Side-chain replacements in a minibinder against a phosphoesterase

The site on this phosphoesterase posed a mixed chemical problem: a strand offering backbone hydrogen bonds lay beside nonpolar side chains, proline-containing loops and charged residues. A binder had to cover the nonpolar surface without leaving polar groups buried and unpaired. All structures and outcomes described here were computational predictions, and none was measured experimentally.

Target sequence: MELAIISDTHLPRGARVLPEACVARLRAADLILHAGDLMRAEVLDALEALGPPVAAVHGNVDDAGVLARLPERRVVAAGGARIGMVHDAGPAAGRLERLRRAFGDCDAVVFGHSHIPLHETSADGAFQIFNPGSPTDRRRQPQHTMGTATVDGGPPAFTLIALG

Starting minibinder: MEIEIERGRNSVILRARDEDGNEYQFEIYIRGDKVFIVAEERTPDRRTDETLLVERRDARREFDSFMSRFPLRAEEFYEAALRELEELLRRQ

The predicted pose of the binder on its target:
Amino acid sequence: MELAIISDTHLPRGARVLPEACVARLRAADLILHAGDLMRAEVLDALEALGPPVAAVHGNVDDAGVLARLPERRVVAAGGARIGMVHDAGPAAGRLERLRRAFGDCDAVVFGHSHIPLHETSADGAFQIFNPGSPTDRRRQPQHTMGTATVDGGPPAFTLIALG
Amino acid sequence: MEIEIERGRNSVILRARDEDGNEYQFEIYIRGDKVFIVAEERTPDRRTDETLLVERRDARREFDSFMSRFPLRAEEFYEAALRELEELLRRQ
């Protein structure tokens, strides 16, 4: 199974639009994950209209419409893997162990908030954390990014995708 | 408990409220060879949200494991959701 992973889309803000390469990957996935900061509920509707189902959590700038529809945390079971989702993972110090404790029955956690793409694996190899960055709001990052994951009976295989 | 069921062509939504005020909502739908289940249970002070994406051929087997994750153990509601899943699978 293929998951497409985005976060911090911040739409509609200014002239931002999802890159065509991002949209193509979203349409082709079996499931779309969004780790928060959609800003408006209409963004969630637009993602759902792409075809695949959407699993999302709310972030810190999401409006009341998003907060009414989305949880702060979620767990997705797919392809024999359990993937936790939360927008704000807190400070970078101790983050991997903190997320592992908070999502003790998960193989990985997808998060956002910082707009910084990241893939980190625990020392024992049994737990991963992943931030896809942002496809529309790169801040100080050299490129806009998204993620994908293959889930096929083993640990999730995450990939960061540069979108320009 | 009274279970409200909304059936679509490839989907079903089940909703219920028990006498303690706990709320249950399961949404099940089929897209191609995949089954997608979004399930939530709410008490007055917490919310449990679980999502399952599974191959259509594995959906019945994975259902019991998925349901065991919910703390409220609302067996009447889960049995209704399983019947609706099985009906969706038969129609496809």

In the starting model, the binder's fifth strand paired with target Val75 and Ala77, flanked by contacts from its third and fourth strands and first helix. Each mutant was compared with the reference, meaning the best design up to that point.

1. F36Y+L53Y replaced binder Phe36, which lay against target Leu31 and Pro53, and binder Leu53, which touched target Met1, Asp30, Leu31 and Ala78. The pair was computed to be strongly unfavorable. No reliable binding mode emerged. The largely nonpolar patch may not have accommodated the added hydroxyls and bulk, though neither replacement was isolated.

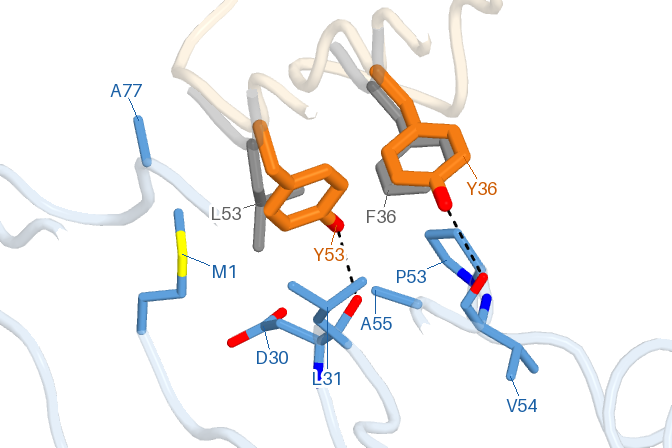
F36Y+L53Y near target Met1, Asp30, Leu31 and Pro53, with old side chains gray, new ones orange and target residues blue. Each close-up shows one of several predicted models, with close polar atoms joined by dashes; only those that persist from model to model count as bonds in the text.

2. E50Y replaced a fifth-strand glutamate that formed a salt bridge with target Arg82. The computed effect was unfavorable. Tyr50 rested on target Val75, and binder Arg47 gained a hydrogen bond to the target backbone, but these apparently did not repay the lost ion pair.

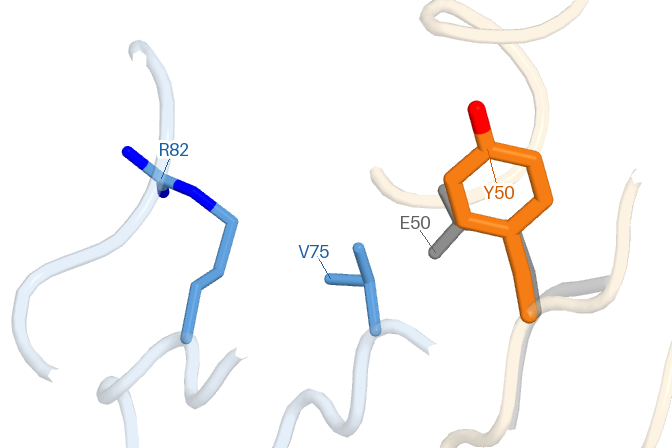
E50Y with target Val75 and Arg82.

3. L52V+E55I altered two fifth-strand residues, which touched target Ala77 and Met1, respectively. This mutant was computed to be unfavorable. Both new side chains only grazed those partners, although binder Arg47 gained contacts. Their β-branched shapes may have reached the surface less well.

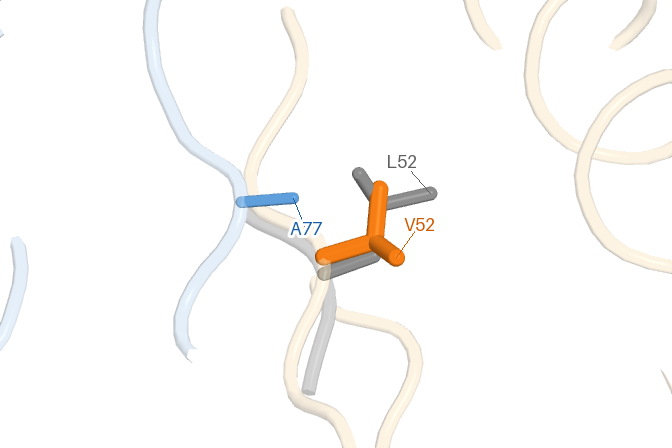
L52V beside target Ala77.

4. D49F+E55M changed Asp49, which lay on target Pro71, and Glu55, on target Met1. The prediction was essentially unchanged, and the mutant was not retained. Both contacts persisted and Phe49 also reached target Arg74, suggesting that extra nonpolar surface here offered little.

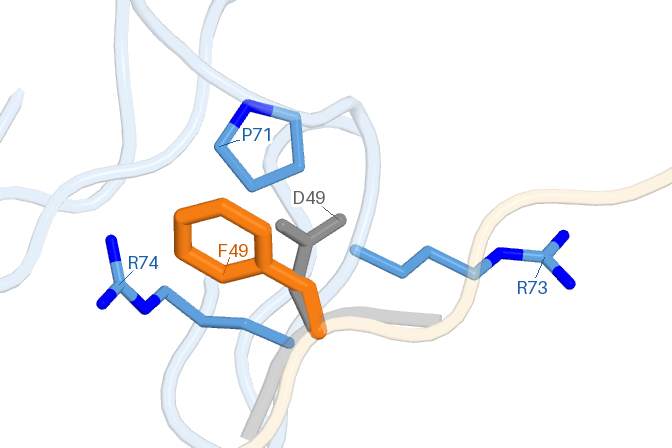
D49F with target Pro71, Arg73 and Arg74.

5. L53E replaced the fifth-strand leucine that sat among target Met1, Asp30, Leu31 and Ala78 and paired its backbone with target Ala77. It was computed to be highly unfavorable. The binder could not be placed reliably, probably because a carboxylate was costly to bury among nonpolar groups and beside an aspartate.

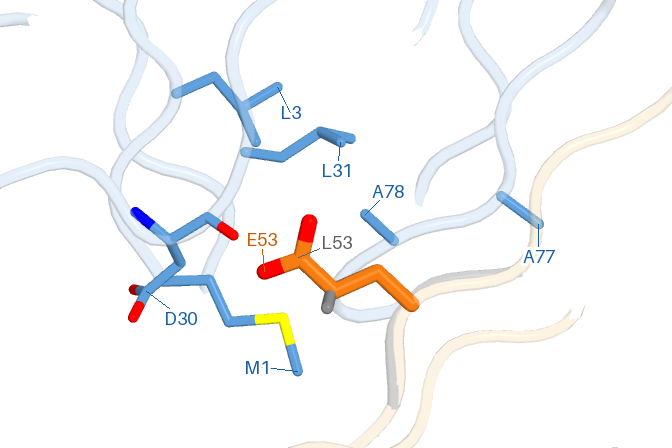
L53E laid onto the earlier design's pose, with target Met1, Asp30, Leu31 and Ala78.

6. L52D+R69W changed Leu52, next to target Ala77, and the binder's helical Arg69, which lay against target Arg82 and formed a salt bridge with target Asp105. The computed outcome was strongly unfavorable. No dependable complex was obtained; lost packing, lost charge pairing or both could have been responsible.

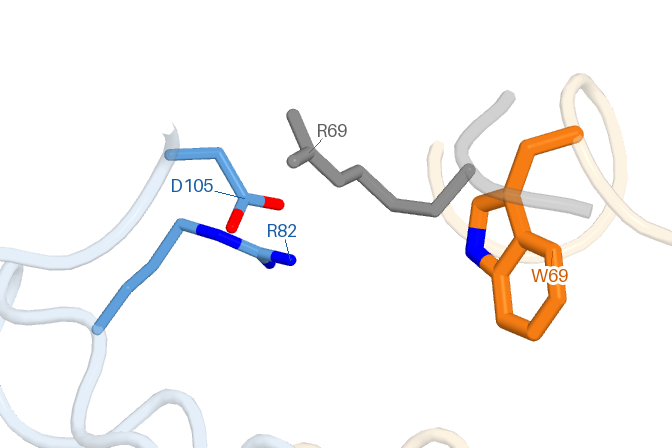
R69W with target Arg82 and Asp105.

7. R31H replaced a third-strand arginine resting on the target loop at Gly51 and Pro52. It was computed to be favorable and became the reference. His31 kept those contacts, added target Pro53 and hydrogen-bonded to the Gly51 backbone. A compact polar ring plausibly fitted this loop better than a long, flexible side chain.

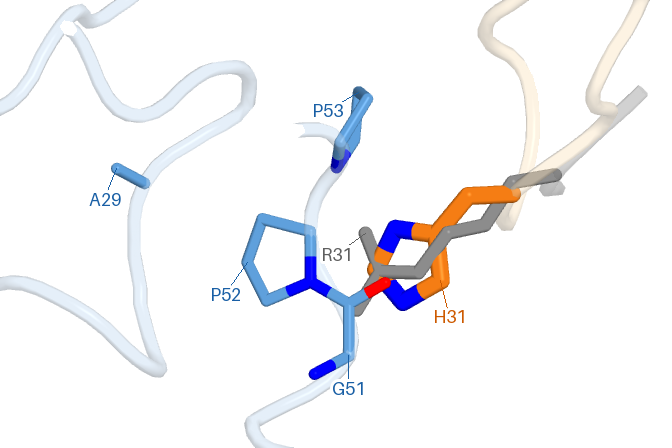
R31H with target Gly51, Pro52 and Pro53.

8. K34W exchanged the fourth-strand lysine that touched target Met1 and formed a salt bridge with target Asp30. The prediction was strongly unfavorable. The binder had no well-defined placement, perhaps because the indole was both bulky and unable to pair with the aspartate's charge.

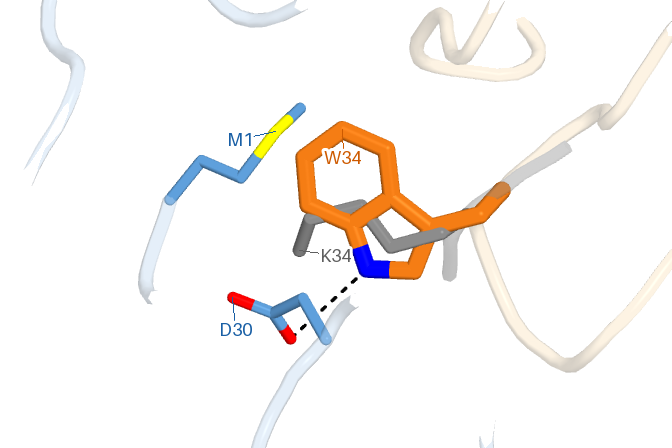
K34W with target Met1 and Asp30.

9. E50Y, now alongside His31, again replaced the partner of target Arg82. Here it was computed to be highly unfavorable. Tyr50 touched target Val75 as before, while binder Tyr29 and His31 lost contacts with the target's Gly51 loop. Removing the salt bridge may therefore have shifted the binder more widely.

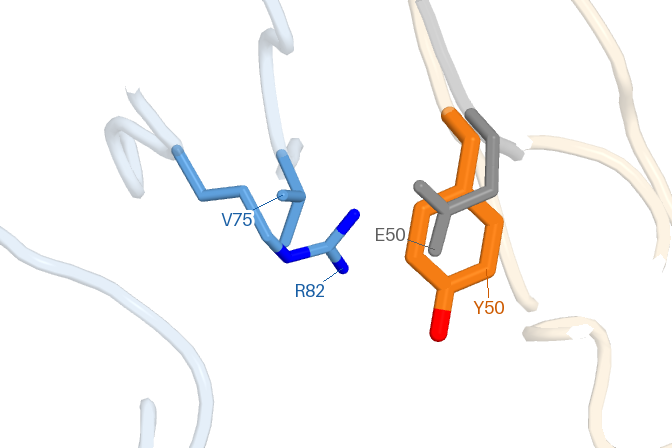
E50Y shown with target Val75 and Arg82.

10. K34M placed methionine at the lysine adjoining target Met1 and Asp30. The replacement was computed to be strongly unfavorable. Met34 touched both residues but formed no salt bridge, and binder Glu55 lost contact with target Met1. A similar length without the charge appeared insufficient.

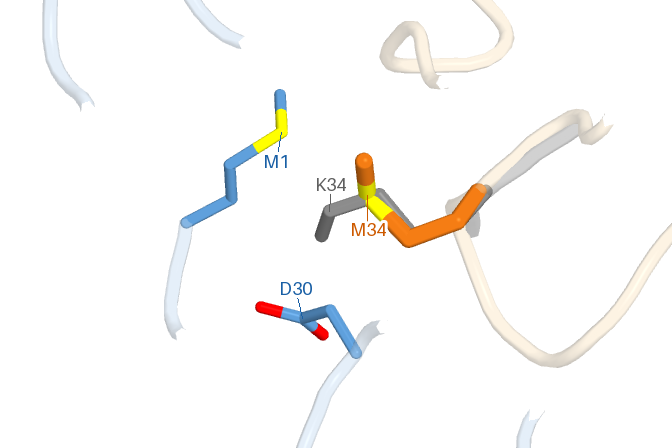
K34M beside target Met1 and Asp30.

11. K34R+R47L changed the same lysine and fifth-strand Arg47, which only brushed target Leu67, Arg69, Leu70 and Pro71. Together they were computed to be very unfavorable. Arg34 preserved the salt bridge and Leu47 lay on target Pro71, so the contacts did not explain the result, and neither replacement could be singled out.

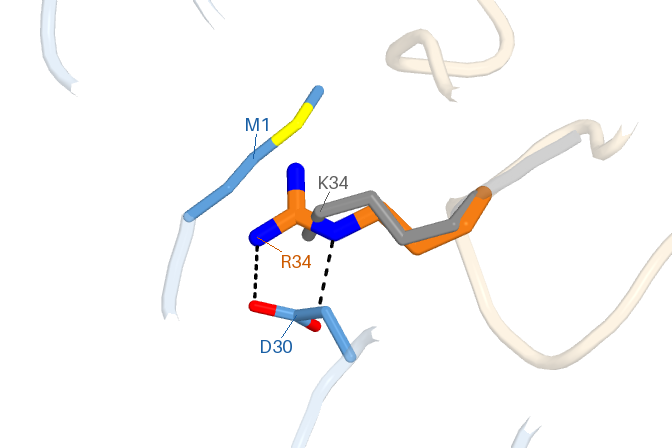
K34R with target Met1 and Asp30.

12. V38D+E55P replaced fourth-strand Val38, in marginal contact with target Arg74, and Glu55, on target Met1. The computed effect was favorable, and both were carried forward. Asp38 formed a salt bridge with Arg74, Pro55 still touched Met1, and binder Arg69 settled against target Arg82. The new ion pair was a plausible contributor, but was not tested apart from the proline.

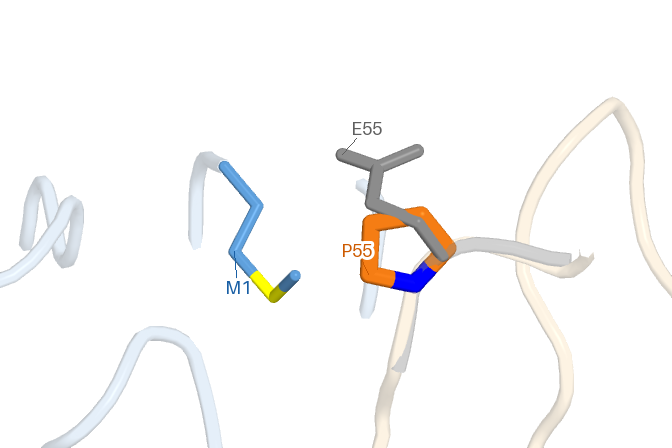
E55P beside target Met1.

13. H31N+R69K altered the histidine bonded to target Gly51 and the binder arginine paired with target Asp105. This combination was computed to be unfavorable. Asn31 scarcely reached the loop, and Lys69 lost the salt bridge while remaining near the positive target Arg82. Either loss may have outweighed the contacts gained by binder Asp49 and Glu50.

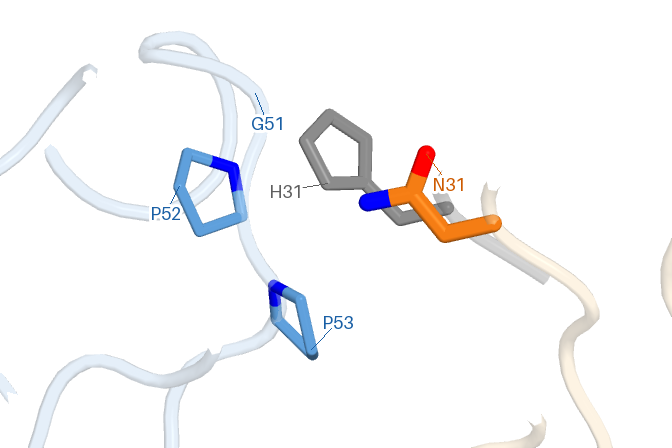
H31N with target Gly51, Pro52 and Pro53.

14. F26L+E40M changed residues in the third and fourth strands, neither in persistent contact with the target. Computed to be favorable, the mutant became the reference. The new side chains also lacked persistent contacts, but binder Asp49 gained a backbone hydrogen bond with target Val75. An indirect adjustment of the binder's sheet was possible, although the cause remained uncertain.

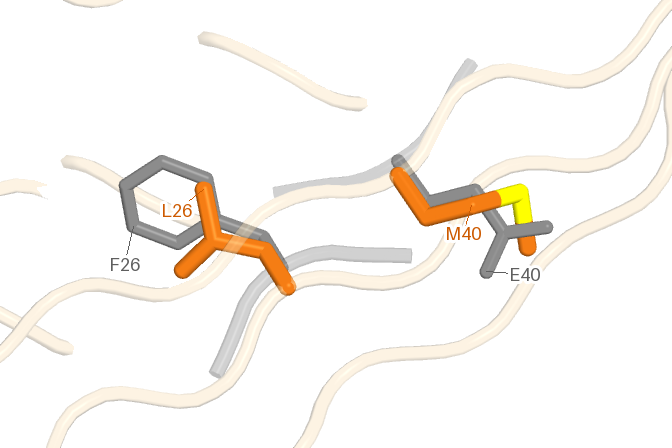
F26L+E40M, with no target residue close enough to be drawn.

15. F36I+E50D replaced Phe36, then against target Leu31, Pro53 and Val54, and Glu50, paired with target Arg82 and near target Asp105. The prediction was strongly unfavorable. Ile36 retained only Pro53, while Asp50 kept the salt bridge. Binder His31 lost its hydrogen bond and binder Arg69 its salt bridge, suggesting that one or both smaller side chains altered how the binder sat.

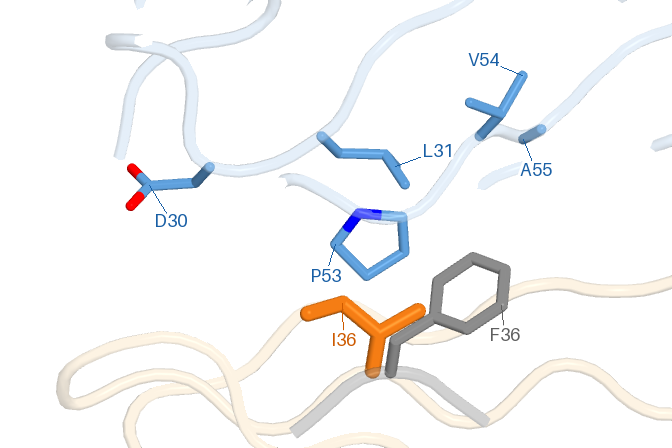
F36I with target Leu31, Pro53 and Val54.

16. F70L replaced a binder loop residue that made no lasting target contact. It was computed to be neutral, and the reference stood. The leucine likewise made none, consistent with a position outside the interface.

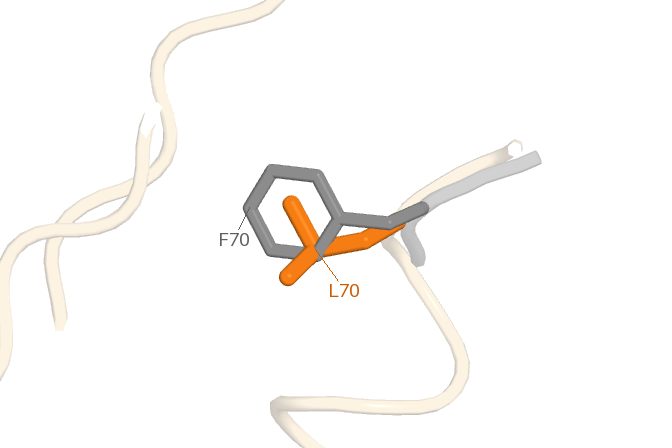
F70L, with no target residue near enough to be shown.

The best design was mutant 14, which carried F26L+R31H+V38D+E40M+E55P. It was computed to be far more favorable than the start, with a confidently predicted interface.

Final sequence: MEIEIERGRNSVILRARDEDGNEYQLEIYIHGDKVFIDAMERTPDRRTDETLLVPRRDARREFDSFMSRFPLRAEEFYEAALRELEELLRRQ

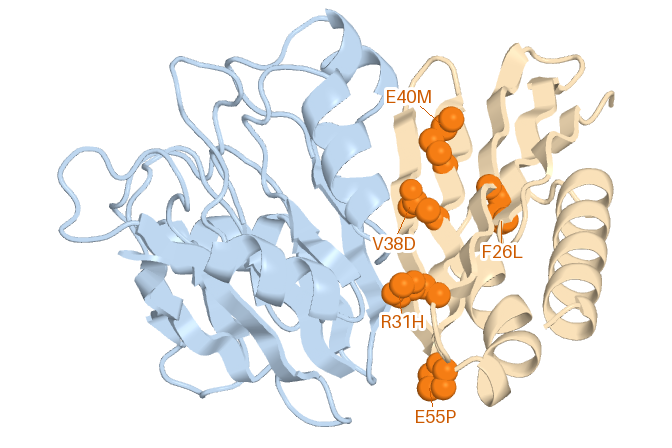
The final complex, with the target pale blue, the binder pale orange and side chains that differ from the start as orange spheres.

Overall, the predictions favored a binder whose fifth strand paired with target Val75 and Ala77 through the backbones of Asp49, Thr51 and Leu53. Beside this pairing, they favored nonpolar Phe36 and Leu53 over the patch around target Leu31, Leu52 against target Ala77, and the hydrogen-bonding rings of Tyr29 and His31 on the target's Gly51 loop. Complementary charges surrounded these contacts, with binder Lys34, Asp38, Glu50 and Arg69 meeting target Asp30, Arg74, Arg82 and Asp105, respectively. Binder Asp38 was supported only together with Pro55, and Leu26 only with Met40. The predictions argued against a carboxylate at binder position 53 and against uncharged replacements of Lys34 or Glu50, even where packing survived. Changes at binder positions 36, 52 and 69 were also disfavored, although that evidence came only from double replacements.